Q: The target is an acyl carrier protein from Actinomycetota, and the binder is an 84-residue minibinder.
Target sequence: MDRAQVLAKVRGALAEALEISEDDIDEESRFAEDLDADSLDLVELLLEMEREYGFKVSDEEAAEVETVRDAVDLIMNKAS
Starting binder: SRRRRRRRRRYIRIAEMLSERLSEYARRNLDDDDDDDDVVRLLIILDSFINYLRNRDDDDDDDDDDDVIEDMLKGLYFFVLRLD
The structures and the outcomes here are all computed, and only experiments could confirm them. The first candidate carries three mutations: E24L in helix 1, and L73I and Y77H in helix 3. How does it fare?

A: It comes out behind the starting design in the prediction, so the start remains the running best. In the start, binder E24 forms a salt bridge with target K56, L73 packs against target L40, and Y77 lies against target V43 and L47. With the three mutations together, the model finds no reliable placement for the binder. E24L removes a charge that pairs with K56, and Y77H puts a more polar ring against two hydrophobic residues. Either may contribute, but the candidate can't separate them.

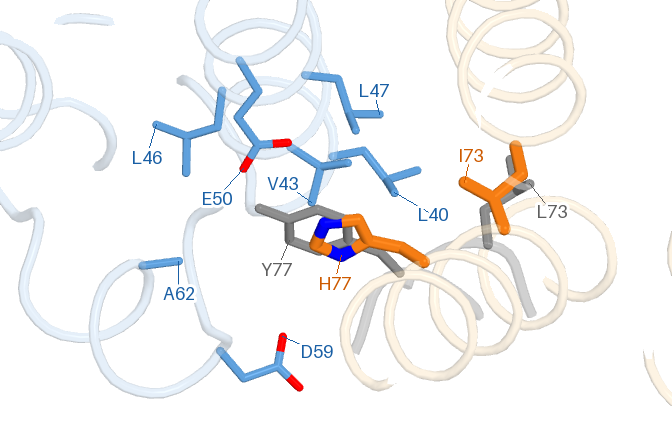
Y77H and L73I on the binder, near target residues L40, V43, L46, L47, E50, D59 and A62, with the old side chains gray, the new ones orange and the target blue. Here and below, any dashes link polar atoms that lie close in one sampled model; the description keeps to bonds found in a majority of the models.

Q: Next, still on the starting design, L18V and E20D, both in helix 1. Each shortens a side chain and keeps its character. What happens?

A: The candidate underperforms in silico, and the start stays in place. L18 packs on target L47, while E20 has no steady target contact. Once both change, the predicted binding position is no longer dependable. V is smaller than L, so weaker filling against L47 is a plausible reason, though E20D changes at the same time and its share is unknown.

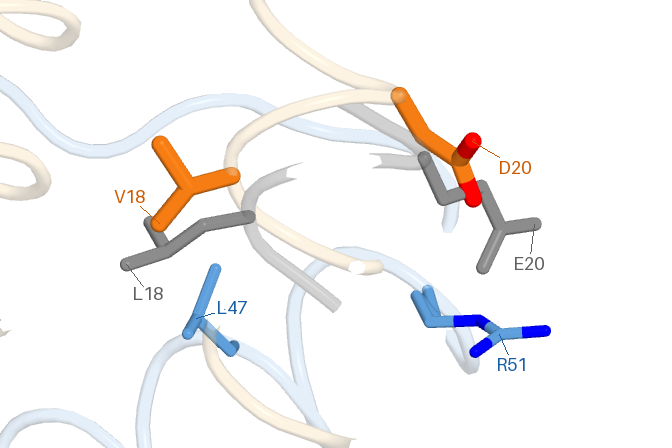
L18V and E20D on the binder, with target residues L47 and R51.

Q: Now I14L and R21L, again in helix 1 and on the starting design. One is a swap between hydrophobic residues, the other turns a positive charge into a hydrophobic side chain.

A: This one falls far behind in the prediction, and the start is kept. I14 rests on target L40 and E44. R21 makes a salt bridge with target E50 and also packs along K56. The double mutant has no trustworthy modelled pose. L21 cannot form the salt bridge with E50, which probably hurts, but I14L is present too and may matter as well.

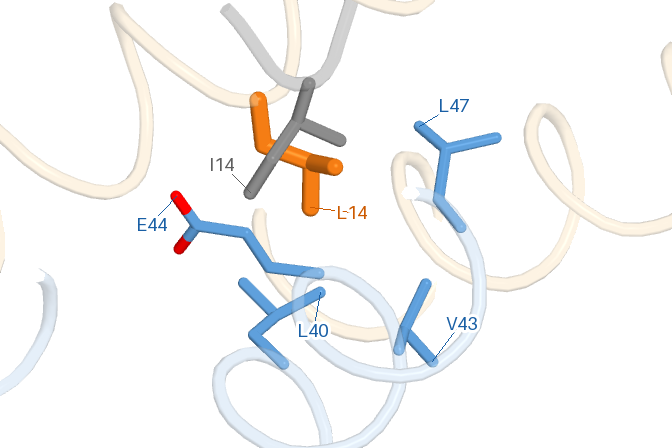
I14L on the binder, with target residues L40, V43, E44 and L47.

Q: A single mutation on the starting design: R10H, in helix 1.

A: It comes out behind, and the running best is unchanged. R10 forms salt bridges with target D38 and D41 and packs on L40 and E44. With H10, the model can't place the binder with confidence. H is shorter than R and usually carries little positive charge at neutral pH, so it is likely a poorer partner for this acidic pair.

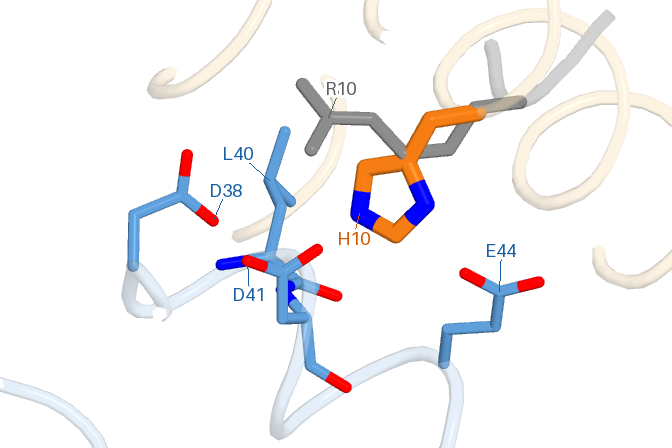
R10H on the binder, with target residues D38, L40, D41 and E44.

Q: L81E in helix 3 and D84Y in the loop at the end of the chain, together on the starting design?

A: The result is about level with the start, so the pair isn't carried forward. L81 packs on target D59; E81 instead sits near target E50, a like charge. D84 has only a glancing contact with target K56, whereas Y84 packs on K56 and its backbone H-bonds to it. Elsewhere, binder Y77 gains an H-bond to E50, but R82 loses its salt bridge with D59. Gains and losses may roughly cancel.

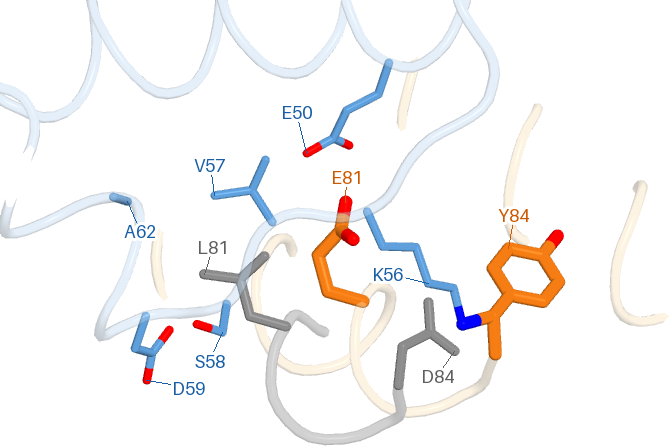
L81E and D84Y on the binder, with target residues E50, K56, V57, S58, D59 and A62.

Q: Then L73A and L81I, both in helix 3, on the same starting design.

A: The candidate is far behind in the prediction, and the start still leads. L73 packs on target L40 and L81 on target D59, and with both altered no dependable pose emerges. A is much smaller than L, so lost packing on L40 is a reasonable suspicion. L81I is not isolated, so the size of each effect stays open.

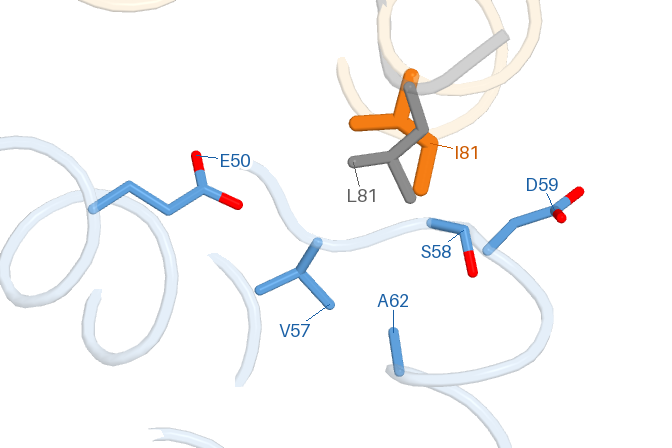
L81I on the binder, with target residues E50, V57, S58, D59 and A62.

Q: E70A alone, in helix 3, replaces a charged side chain with a small neutral one. What does it do to the starting design?

A: Almost nothing: it performs about the same in silico, and the start is retained. E70 packs on target L40 but sits close to D38, another negative charge. A70 keeps the L40 contact and removes the like-charge pair. Apparently that relief is worth little here.

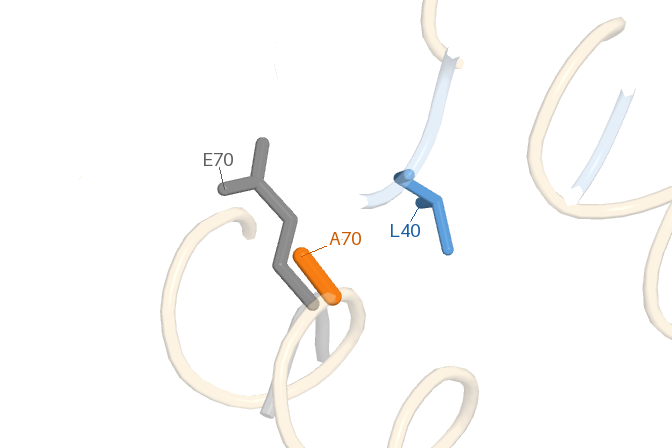
E70A on the binder, with target residue L40.

Q: L18D, a single mutation in helix 1, on the starting design?

A: It underperforms by a wide margin in silico, and the start remains the running best. L18 packs on target L47, and with D18 the model offers no convincing pose. A charged side chain is a poor match for hydrophobic L47, which likely explains the drop.

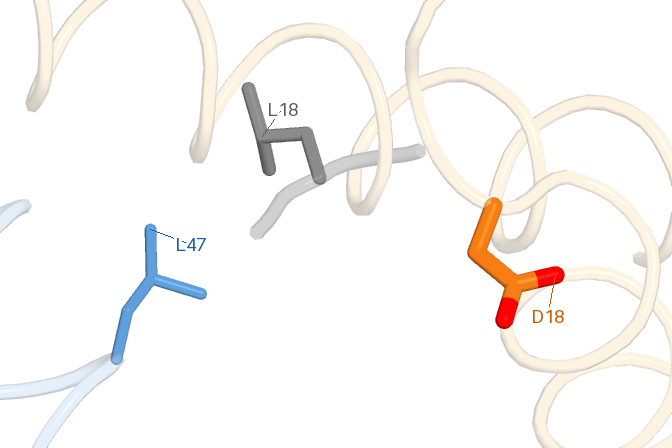
L18D on the binder, laid onto the earlier design's pose, with target residue L47.

Q: Three mutations on the starting design: E20R and R21M in helix 1, and R82I in helix 3.

A: The trio comes out far behind, and the start holds. E20 has no steady contact, R21 bridges to target E50 and packs on K56, and R82 forms a salt bridge with target D59. After the changes the predicted placement becomes unreliable. M21 and I82 both give up a positive charge that faces an acidic residue, which probably costs binding in the model, though the trio doesn't say which mutation costs most.

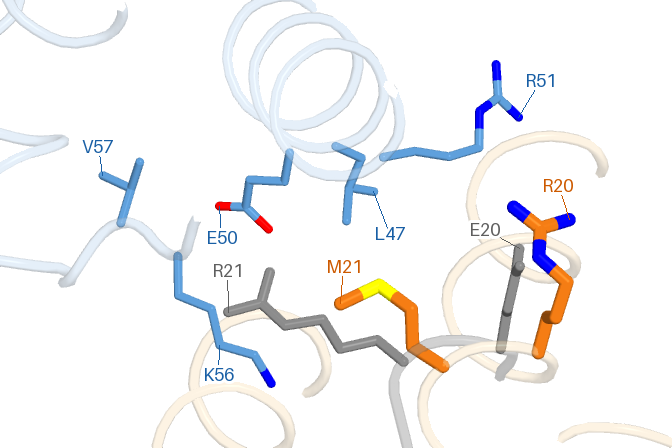
R21M and E20R on the binder, with target residues L47, E50, R51, K56 and V57.

Q: M17L, one hydrophobic side chain for another in helix 1, on the starting design.

A: It comes out ahead, and the start with M17L becomes the running best. M17 packs on target L47 and E48; L17 keeps both and adds R51. Around it, binder R13 gains a salt bridge with E48, E20 now packs on R51, and R6 on L18, while L73 loses its contact with L40. The wider contact at position 17 may account for part of the gain.

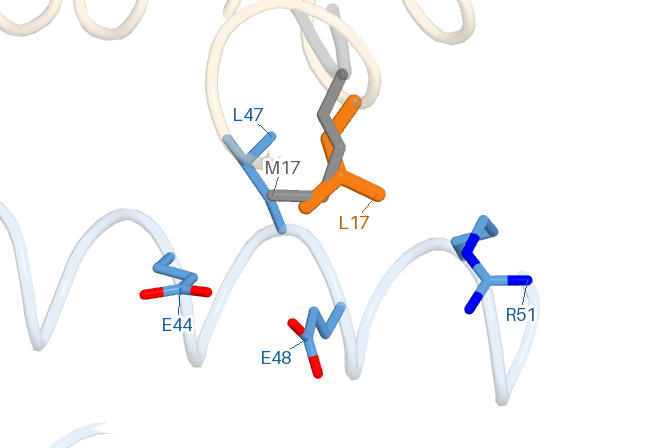
M17L on the binder, with target residues E44, L47, E48 and R51.

Q: On this new running best, L81F in helix 3?

A: It falls behind in the prediction, so L81 stays. L81 packs on target D59, while F81 leaves it for K56 and V57. Binder Y77 gains an H-bond to E50, yet L17 loses E48 and E20 loses R51. The larger aromatic side chain may fit less well here, at the expense of contacts elsewhere.

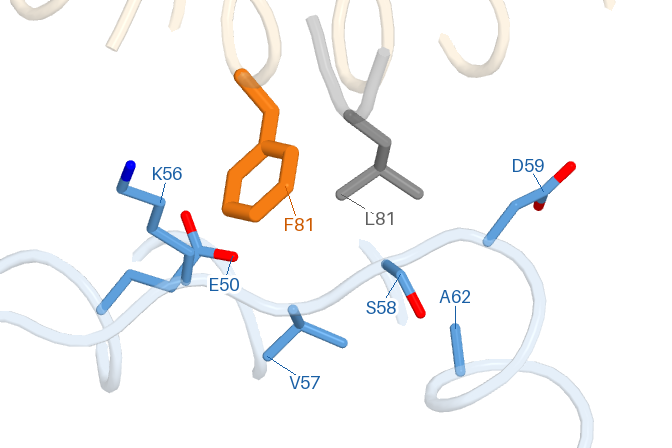
L81F on the binder, with target residues E50, K56, V57, S58, D59 and A62.

Q: Three conservative mutations on the M17L design: R6K and R10K in helix 1, and D34E in a loop.

A: Together they outperform the running best in silico, and all three are carried forward. R6 packs on target L18 and E19, with a salt bridge to E19 and an H-bond to the backbone of A17. K6 keeps the packing and H-bonds to the backbone of L18, but loses the salt bridge. K10 keeps the salt bridges with D38 and D41 while giving up R10's packing on L40. Position 34 has no steady target contact either way. The contacts don't explain the gain, and it belongs to the set.

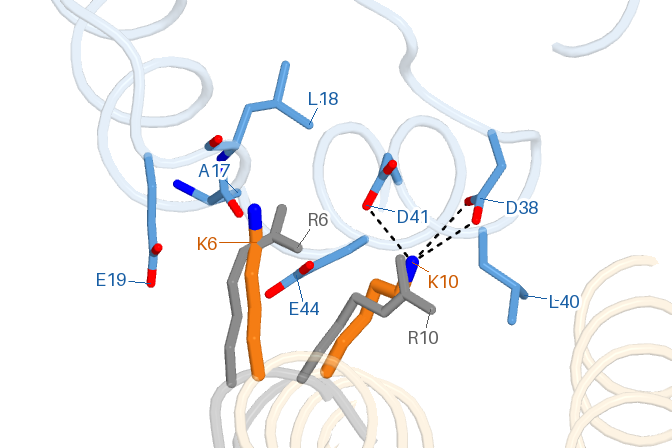
R6K and R10K on the binder, with target residues A17, L18, E19, D38, L40, D41 and E44.

Q: On the updated design, R21L in helix 1, L73F in helix 3 and D84P in the end loop?

A: The candidate is far behind, and the running best stands. R21 bridges to target E50 and packs on K56, L73 packs on L40, and D84 now pairs with K56 through a salt bridge. The triple mutant has no pose the model trusts. L21 and P84 each remove a charge that has an opposite partner, a likely cost, but L73F can't be cleared of blame.

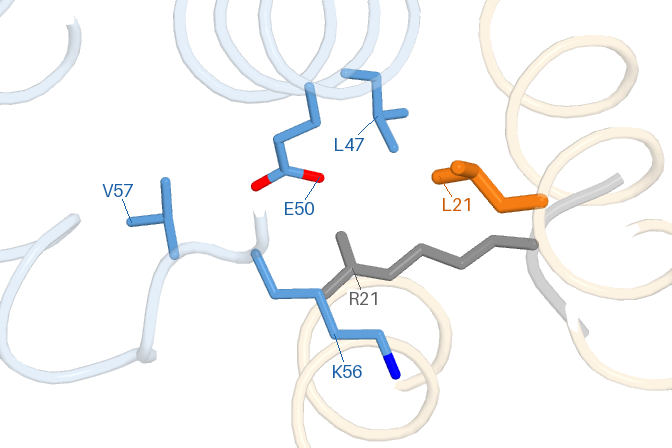
R21L on the binder, with target residues L47, E50, K56 and V57.

Q: I14E, L17F and R21V, all in helix 1, on the same running best.

A: This candidate also lands far behind in the prediction, and nothing is carried over. I14 packs on target L40 and E44, L17 on L47 and E48, and R21 pairs with E50. With all three replaced, the modelled interface loses its certainty. E14 would bring a negative charge next to E44, and V21 cannot pair with E50; both are plausible faults, and their shares can't be divided.

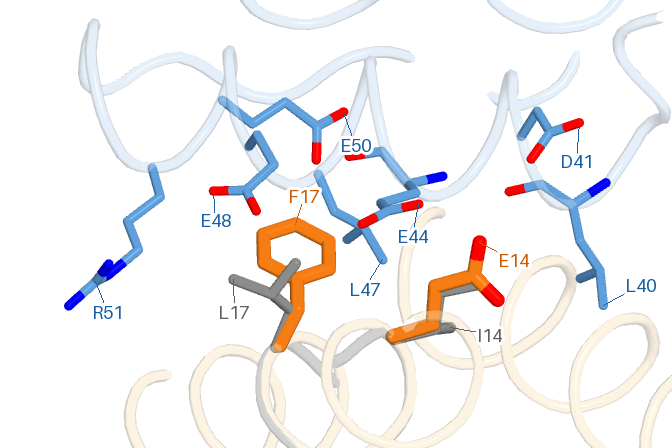
I14E and L17F on the binder, laid onto the earlier design's pose, with target residues L40, D41, E44, L47, E48, E50 and R51.

Q: K10I with L17F, two helix 1 mutations on the running best?

A: Far behind again in silico; K10 and L17 both stay. K10 holds salt bridges with target D38 and D41, and L17 packs on L47 and E48. The double mutant has no credible predicted placement. I10 has no charge to offer the two aspartates, a likely loss, while the separate effect of F17 remains unknown.

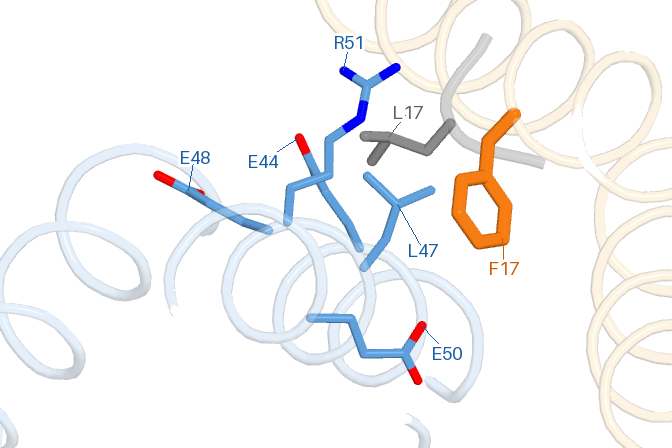
L17F on the binder, with target residues E44, L47, E48, E50 and R51.

Q: E20A in helix 1 and E70D in helix 3, on the same design.

A: The pair comes out behind, and the running best is unchanged. In this design E20 packs on target R51 and forms a salt bridge with it; A20 has no steady contact. D70 keeps the packing on L40 and is no longer listed close to D38's like charge. The lost pairing with R51 is the visible cost, though the two mutations are not tested apart.

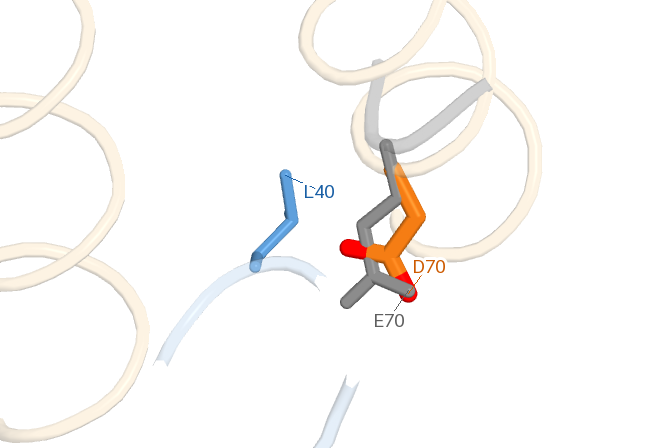
E70D on the binder, with target residue L40.

Q: L17I alone, in helix 1, on the running best?

A: It underperforms heavily in silico, so L17 is kept. L17 touches target L47 and E48, but I17 only L47. Binder R13 gains a salt bridge with E44 and R21 packs on L47, while L81 loses D59. L and I are alike in size and polarity, so the difference probably lies in side-chain shape.

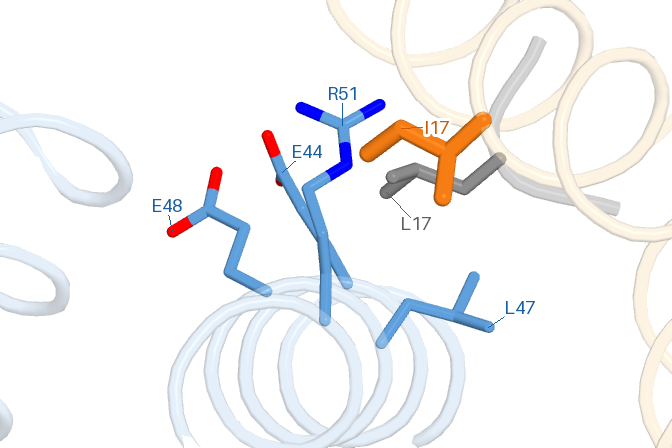
L17I on the binder, with target residues E44, L47, E48 and R51.

Q: R2H near the start of helix 1, with F78S in helix 3, on the same running best.

A: The pair comes out ahead, and both mutations join the running best. R2 has no steady target contact, while H2 H-bonds to target E19. At position 78, F and S alike make only marginal contact with D59. The new H-bond may help, but the gain is shared between the two mutations.

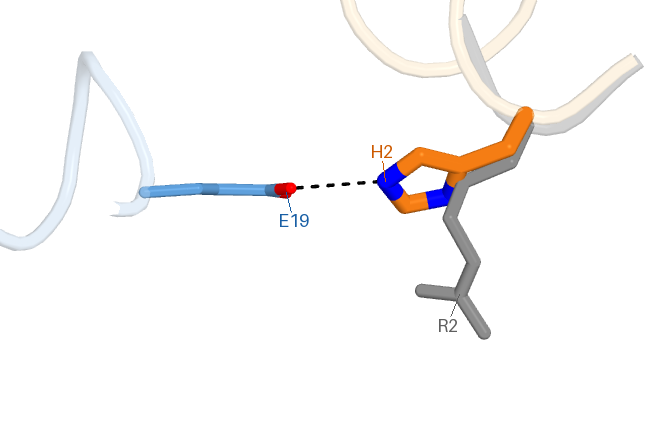
R2H on the binder, with target residue E19.

Q: On that design, K74E and Y77A, both in helix 3. One reverses a charge, the other removes an aromatic ring.

A: Together they outperform the running best in silico, and both are kept. E74 makes the same contacts as K74, an H-bond to target S39 and packing on L40. A77 still packs on V43 but gives up L47. Elsewhere, R21 H-bonds to the backbone of V57, E24 regains a salt bridge with K56, and L81 exchanges V57 for S58; Y11 loses L40. Those gains may outweigh the lost packing, but neither mutation can be credited alone.

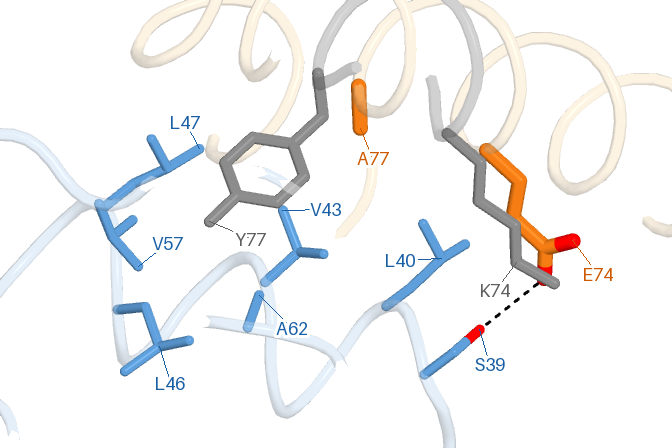
Y77A and K74E on the binder, with target residues S39, L40, V43, L46, L47, V57 and A62.

Q: Which design is best overall, and how does it compare with the start?

A: This last candidate is the best, and it comes out far ahead of the start in the prediction. It carries R2H, R6K, R10K, M17L, D34E, K74E, Y77A and F78S.
Best design: SHRRRKRRRKYIRIAELLSERLSEYARRNLDDDEDDDDVVRLLIILDSFINYLRNRDDDDDDDDDDDVIEDMLEGLASFVLRLD

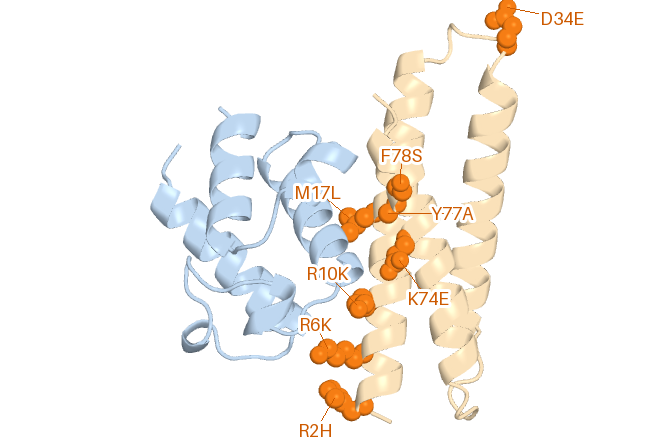
The whole complex, with the target pale blue, the binder pale orange, and the side chains that differ from the start shown as orange spheres.

Q: What does this target want from a binder?

A: The predictions favor a hydrophobic strip on helix 1, flanked by charges that match the target's own. L17 and L18 lie on target L47, and I14 on L40 and E44. Position 17 is selective: L beats M, and I alone is far worse. F fails there too, but only in company. At 18, D is clearly bad; V also loses, alongside E20D.

Around that strip, the predictions favor positive side chains facing the target's acids: K10 toward D38 and D41, R21 toward E50, R82 toward D59. H10 loses on its own. Every neutral replacement at 21 fails, as does the one at 82, but always with other mutations. Where the target is basic, acids suit: E20 pairs with R51 and E24 with K56, though their replacements too are tested only in groups.

Helix 3 adds L73 on L40 and L81 on S58 and D59. F81 is worse by itself, whereas L81E with D84Y is roughly neutral, so position 81 is not strictly hydrophobic. Changes at 73 lose each time, never alone. Position 70 tolerates A, and A77 and E74 are accepted as a pair, so a large aromatic at 77 isn't essential.

What to avoid, then, is a charge against L47, a reshaped side chain at 17, and the loss of positive charges facing D38, D41 and E50. These are leanings of the model, strongest where a single mutation was tried.